Scientist: Which surface does this minibinder cover? The target is a PTS EIIB type-4 domain-containing protein from Bacillota.

Target sequence: MSIVLGRVDYRLLHGIVATMWAPQSGAQRVMVIDDRTANDPIIKESMRLGKPAGMACSIITEETAMKNFKAGKYDDHKVFVVCEDPGVFLRLQEAGQKIPRIVIGITRDRDSGTKVSSRASVKDEEKPIYKKLMENGCEVDVQFTTTDKAVKLSHAMEL

Starting binder: DDDDDDDDDDADEETRAEILFERAKRFFKKGELSDESAISLIEVFLEKGYPEHARRLRRFFRRNPDNGPYIVRAIEARLDEYGFQ

The two are predicted to dock like this:
């Protein structure tokens, strides 16, 4: 089985994602799907240096992710996926990937949209993305650290 | 493989940090190192316990007068945040 957890976090594989979420996810691979990061050799290499020890690491574009999942490249791994854009998760799901759970952690524009935590907001254009993810069987939670209580997105805002 | 998956676990982590440091200097000299990229690299050096690589970048940027003050101040702020000088 491939994807075991997703996280929406604009810092991608930095901070508590690298030190808490990735190592505690139960995954064998942490995957950053972000076109800008994948195409900047300094940011990419610095992010790869920061990966948890003993964990496989992918820092790839969305196009590469779609190709590789379709080809079954990650079928032997449990994968933790980190994205800034929740639309990536929906497109993966629409492409046939099962995503049991996504955690909204930290968003870039916390003062726009509907505030769902002190660190995260959901923009109006993102609401239908999260609604569709949940309709297709994905649990969507709001949670900052791994020790914080998770709050279901449906309890944090109207969808 | 063209998907750039990183399974090279044999590379010495400190050696990779040194390679990144030298690459950042080369990109800067070519005008290809953004402030965002430099700051990201500094943060990873500090998170992984390589404060000397961060200090070397600060020293490098101080010696290059075309930087402006922003990147040096940003590095100093990160060093202070992580408890280094």
């Amino acid at each position: 089985m491939s994807i075991v957890l997703g996280r929406v976090d604009y810092r991608l594989l930095h901070g508590i994602v690298a030190t808490m979420w990735a190592p505690q996810s139960g995954a064998q691979r942490v995957m950053v799907i972000d076109d800008r990061t994948a195409n900047d050799p300094i940011i990419k290499e610095s992010m790869r240096l920061g990966k948890p020890a003993g964990m496989a690491c992918s820092i790839i574009t969305e196009e590469t992710a779609m190709k590789n999942f379709k080809a079954g490249k990650y079928d032997d791994h449990k994968v933790f996926v980190v994205c800034e854009d929740p639309g990536v998760f929906l497109r993966l799901q629409e492409a046939g990937q099962k995503i049991p759970r996504i955690v909204i952690g930290i968003t870039r524009d916390r003062d726009s949209g509907t505030k769902v935590s002190s660190r995260a907001s959901v923009k109006d254009e993102e609401k239908p993305i999260y609604k569709k993810l949940m309709e297709n069987g994905c649990e969507v939670d709001v949670q900052f650290t791994t020790t914080d209580k998770a709050v279901k997105l449906s309890h944090a805002m109207e969808l | 493989d063209d998907d750039d998956d990183d399974d090279d676990d044999d590379a010495d982590e400190e050696t990779r940090a040194e390679i990144l440091f030298e690459r950042a200097k080369r990109f800067f000299k070519k005008g290809e190192l953004s402030d965002e990229s430099a700051i990201s690299l500094i943060e990873v050096f500090l998170e992984k316990g390589y404060p000397e690589h961060a200090r070397r970048l600060r020293r490098f940027f101080r010696r290059n007068p075309d930087n402006g003050p922003y990147i040096v101040r940003a590095i100093e702020a990160r060093l202070d945040e992580y408890g280094f000088q």

Colleague: Mainly a target helix bearing I42, I43, S46 and L49, which meets the binder's first two helices. The binder's acidic N-terminal tail lies near target K44, R48 and K73. All the structures and all the gains, losses and ties here are estimated by computation, not measured.

Scientist: What does S40I do, in the binder's second helix?

Colleague: Predicted affinity rises sharply. Serine only grazes target I43 and S46, whereas isoleucine rests against I43, probably burying more nonpolar surface. Binder E43 also gains contact with target H14, while binder E36 leaves target I43. This mutant becomes the parent.

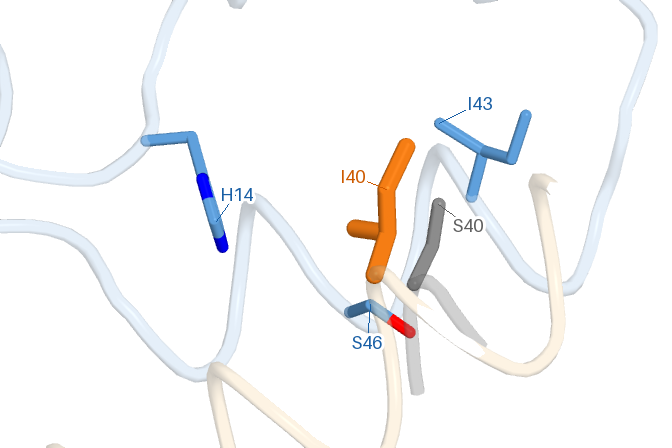
Binder S40I near target H14, I43 and S46, with the old side chain gray, the new one orange and target residues blue. In every panel, a dashed line is a polar contact in that particular model; only those that persist from model to model count as bonds in the text.

Scientist: And S37D, one turn earlier?

Colleague: Predicted affinity is far lower. The serine hydrogen-bonds to target D40 and touches I42 and I43. The mutant has no reliable modelled placement, but a carboxylate beside an aspartate and nonpolar side chains would plausibly be unwelcome.

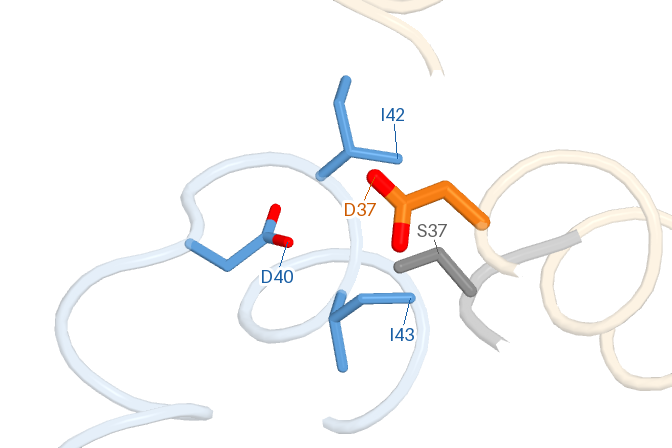
Binder S37D with target D40, I42 and I43.

Scientist: What about E43A, in the same helix?

Colleague: It is a poorer predicted binder. The glutamate forms a salt bridge with target R11 and lies against H14, hydrogen-bonding to it. Alanine makes no lasting contact, and some tail contacts disappear too. A methyl group seems inadequate for this polar patch.

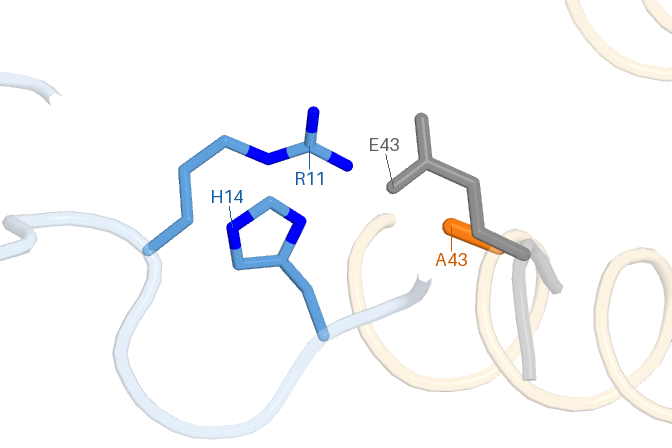
Binder E43A with target R11 and H14.

Scientist: How does S37A fare?

Colleague: The calculation favors it. Alanine gives up the hydrogen bond to target D40 but still nestles against I42 and I43. Its nonpolar character and preference for helices may outweigh that loss, along with lost contacts at binder D3, D4 and L41. The parent now carries S40I and S37A.

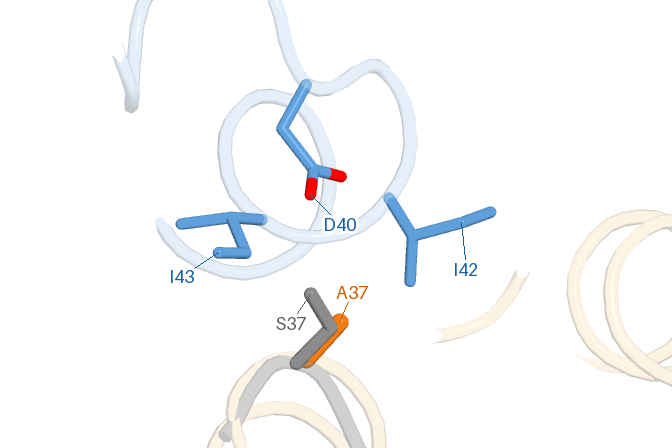
Binder S37A with target D40, I42 and I43.

Scientist: And D1Q, at the tip of the tail?

Colleague: The predicted effect is neutral. Aspartate only brushes target K73, and glutamine finds no stable partner, so little seems at stake. Binder E36 gains a salt bridge to target R108, without net benefit. The parent stands.

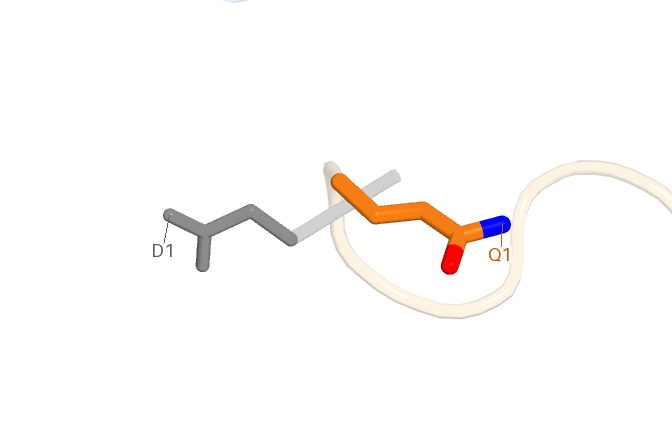
Binder D1Q, with the old binder laid onto the new pose and no target residue close enough to draw.

Scientist: What happens with L33Q, in the loop between the first two helices?

Colleague: Predicted affinity falls. Both side chains touch target I42, but a polar amide is probably a poorer partner for isoleucine. New contacts from binder D5 and A24 don't make up the difference.

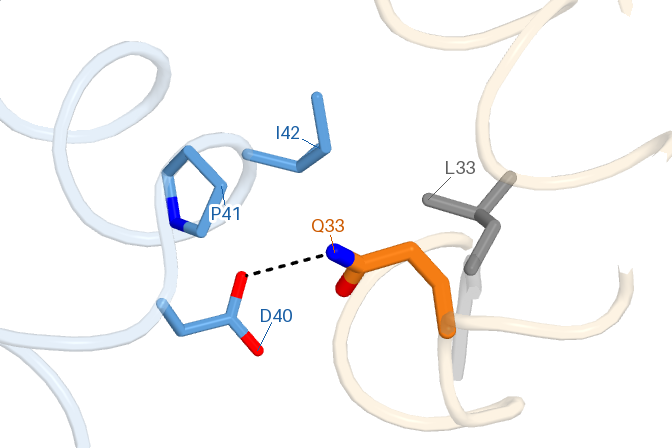
Binder L33Q with target D40, P41 and I42.

Scientist: What about D4G together with L41M?

Colleague: The predicted effect is positive. In the parent's tail, D4 just skims target S58 and I60. Glycine makes backbone hydrogen bonds to target R48 and to the main chain of I59, perhaps because its flexibility lets the tail settle along that strand. In the second helix, methionine contacts target I42 where leucine touched S46, and binder L20 also reaches I42. Neither mutation can be credited alone, and both join the parent.

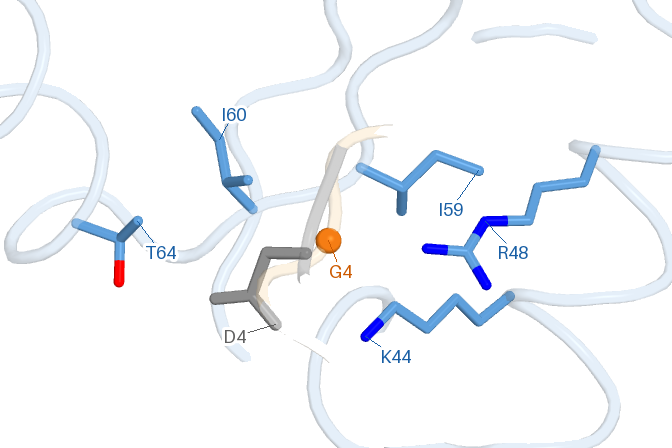
Binder D4G, from the double mutant, with target K44, R48, I59, I60 and T64.

Scientist: And D7E, further along the tail?

Colleague: Predicted affinity holds about level. Either acid forms a salt bridge with target R29, so the extra length appears unimportant. D7 stays.

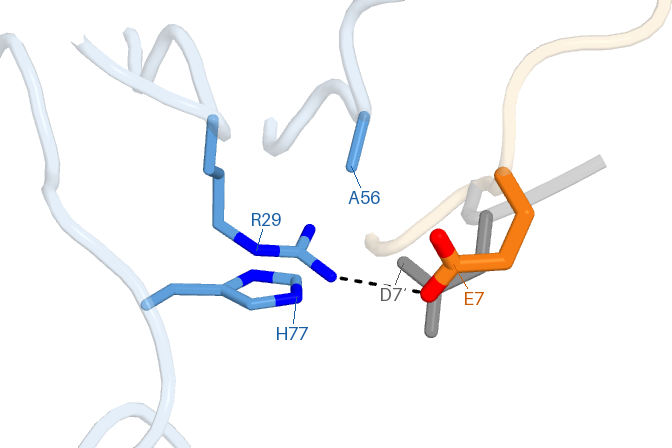
Binder D7E with target R29, A56 and H77.

Scientist: What does I40A do?

Colleague: It is strongly disfavored by the calculation. Alanine loses the contact with target I43 and scarcely reaches S46. Binder E36 returns to target I43, and binder E43 loses H14, much as with the original serine. Both small residues point to a need for nonpolar bulk here.

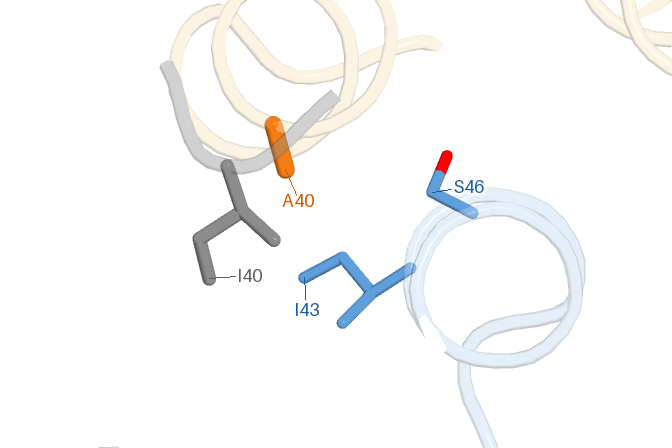
Binder I40A with target I43 and S46.

Scientist: How about a charge reversal in the second helix, E47R?

Colleague: Predicted affinity is essentially unchanged. Glutamate sits at the fringe of target H14 and G15. Arginine lies against G15 and hydrogen-bonds to the backbone of target G50, but binder E43 loses its hold on H14. These changes may cancel, and the mutation isn't kept.

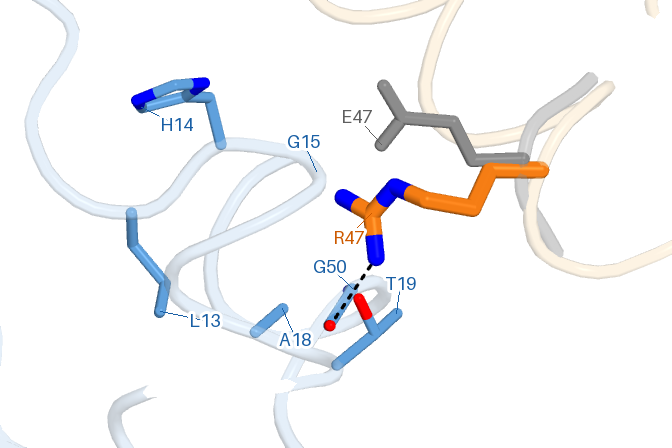
Binder E47R with nearby target residues, including H14, G15 and G50.

Scientist: And E43D?

Colleague: It is about as good a predicted binder as the parent. Aspartate still touches target H14, though without the hydrogen bond or the salt bridge to R11. Those bonds therefore look dispensable. Set beside alanine, this suggests that an acidic side chain in the vicinity is enough. The parent keeps E43.

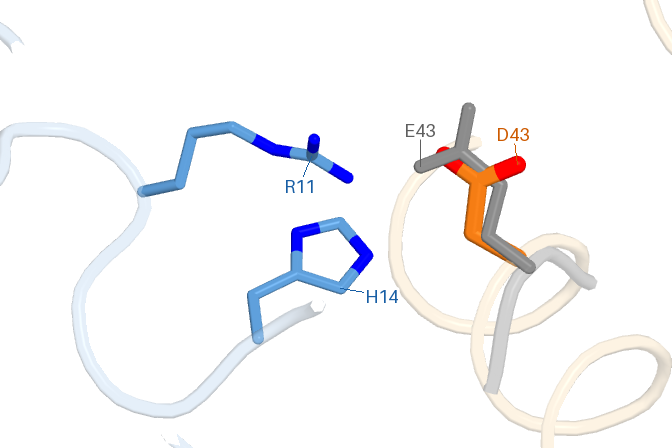
Binder E43D with target R11 and H14.

Scientist: What about A24Y, in the first helix, with A37G?

Colleague: Predicted affinity falls steeply, and the complex can't be placed with confidence. In the parent, A24 is just within reach of target I42, while A37 sits against I42 and I43. Tyrosine could crowd the site, and glycine could remove packing and loosen the helix. Either or both may be responsible.

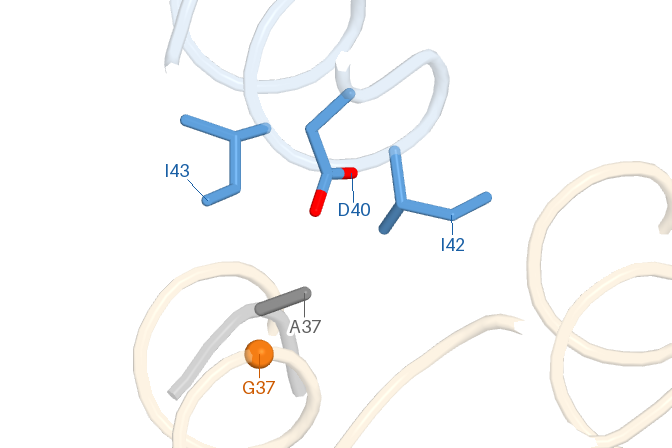
Binder A37G with target D40, I42 and I43, the double mutant laid onto the parent's pose.

Scientist: How does L33F compare with the parent?

Colleague: Predicted affinity is lower. The ring still meets target I42, but binder M41 loses its contact there, so the larger side chain may disturb the fit. Binder D10 gains a hydrogen bond to the backbone of target G54, which doesn't compensate.

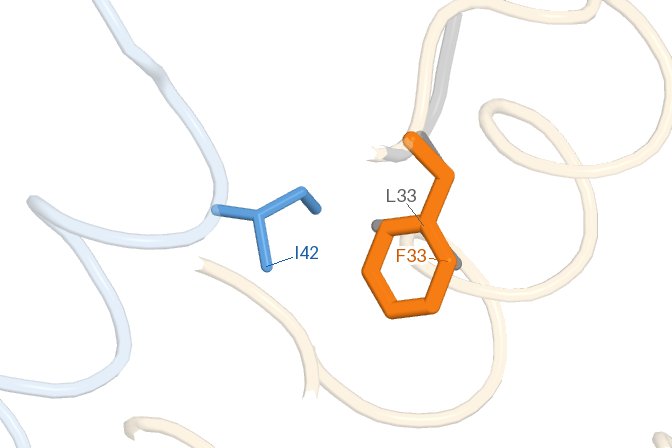
Binder L33F with target I42.

Scientist: And E13Y, in the first helix, with L33M?

Colleague: The pair is disfavored by the calculation. Tyrosine leans on target L49, which glutamate hardly reached, while methionine largely loses leucine's contact with target I42. That loss may be the cause, though the two effects can't be separated.

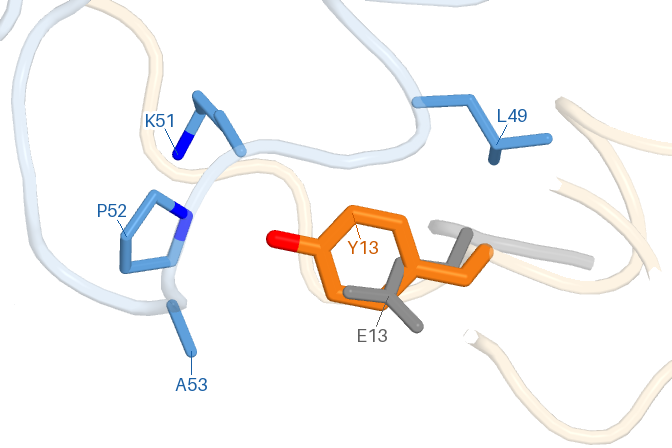
Binder E13Y, from the double mutant, with target L49, K51, P52 and A53.

Scientist: What does L33W give?

Colleague: The predicted effect is negative. Tryptophan makes only glancing contact with target I42, and binder L20 and R23 lose that residue too. Binder F28 picks up I42 and binder A17 meets target L49, so the bulky ring seems to rearrange the interface unprofitably.

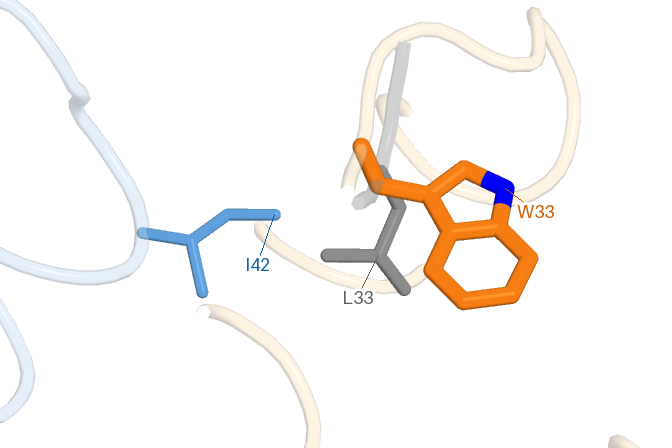
Binder L33W with target I42.

Scientist: And A37I with E47N?

Colleague: It is a much poorer predicted binder, with no trustworthy pose from which to read contacts. A branched side chain may not fit where alanine meets target I42 and I43. Binder E47 is peripheral and tolerates arginine, which makes A37I the likelier cause, but asparagine isn't tested alone.

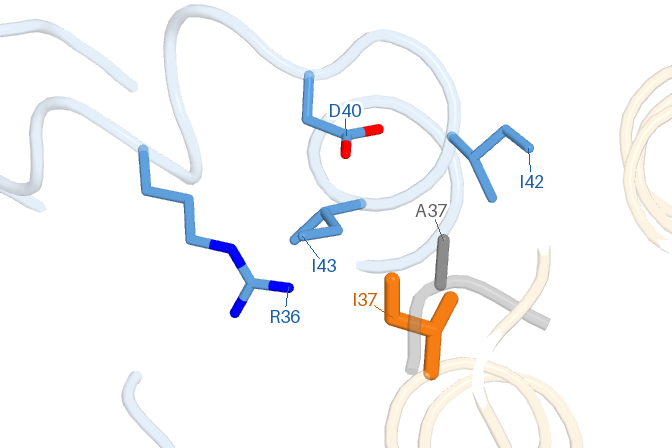
Binder A37I, from the double mutant, with target R36, D40, I42 and I43.

Scientist: Which design comes out best overall?

Colleague: The one carrying D4G, S37A, S40I and L41M. Its predicted affinity is far higher than the starting binder's, and its interface is modelled confidently.

Final binder: DDDGDDDDDDADEETRAEILFERAKRFFKKGELSDEAAIIMIEVFLEKGYPEHARRLRRFFRRNPDNGPYIVRAIEARLDEYGFQ

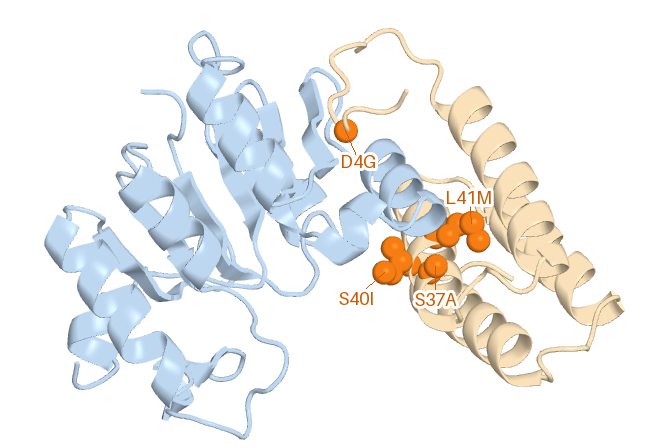
The final complex, with the target pale blue, the binder pale orange and side chains that differ from the start as orange spheres.

Scientist: So what does this target want from a binder?

Colleague: The predictions favor a snug nonpolar cover over target I42 and I43: isoleucine at binder position 40, alanine at 37 and leucine at 33. Binder L20, R23, F27 and M41 also surround target I42, while binder V44 and F45 cover target L49.

Around that core, they favor an acid at binder position 43, near target R11 and H14. The modelled tail pairs its aspartates with target R29, K44, R48 and K73, and its backbone with target C57 and I59. Glycine at binder position 4 is favored in combination with M41.

They disfavor small residues at binder position 40, alanine at 43, glutamine or large aromatics at 33, and aspartate at 37. Glycine and isoleucine at 37 are suspect too, though each appears only in a double mutant.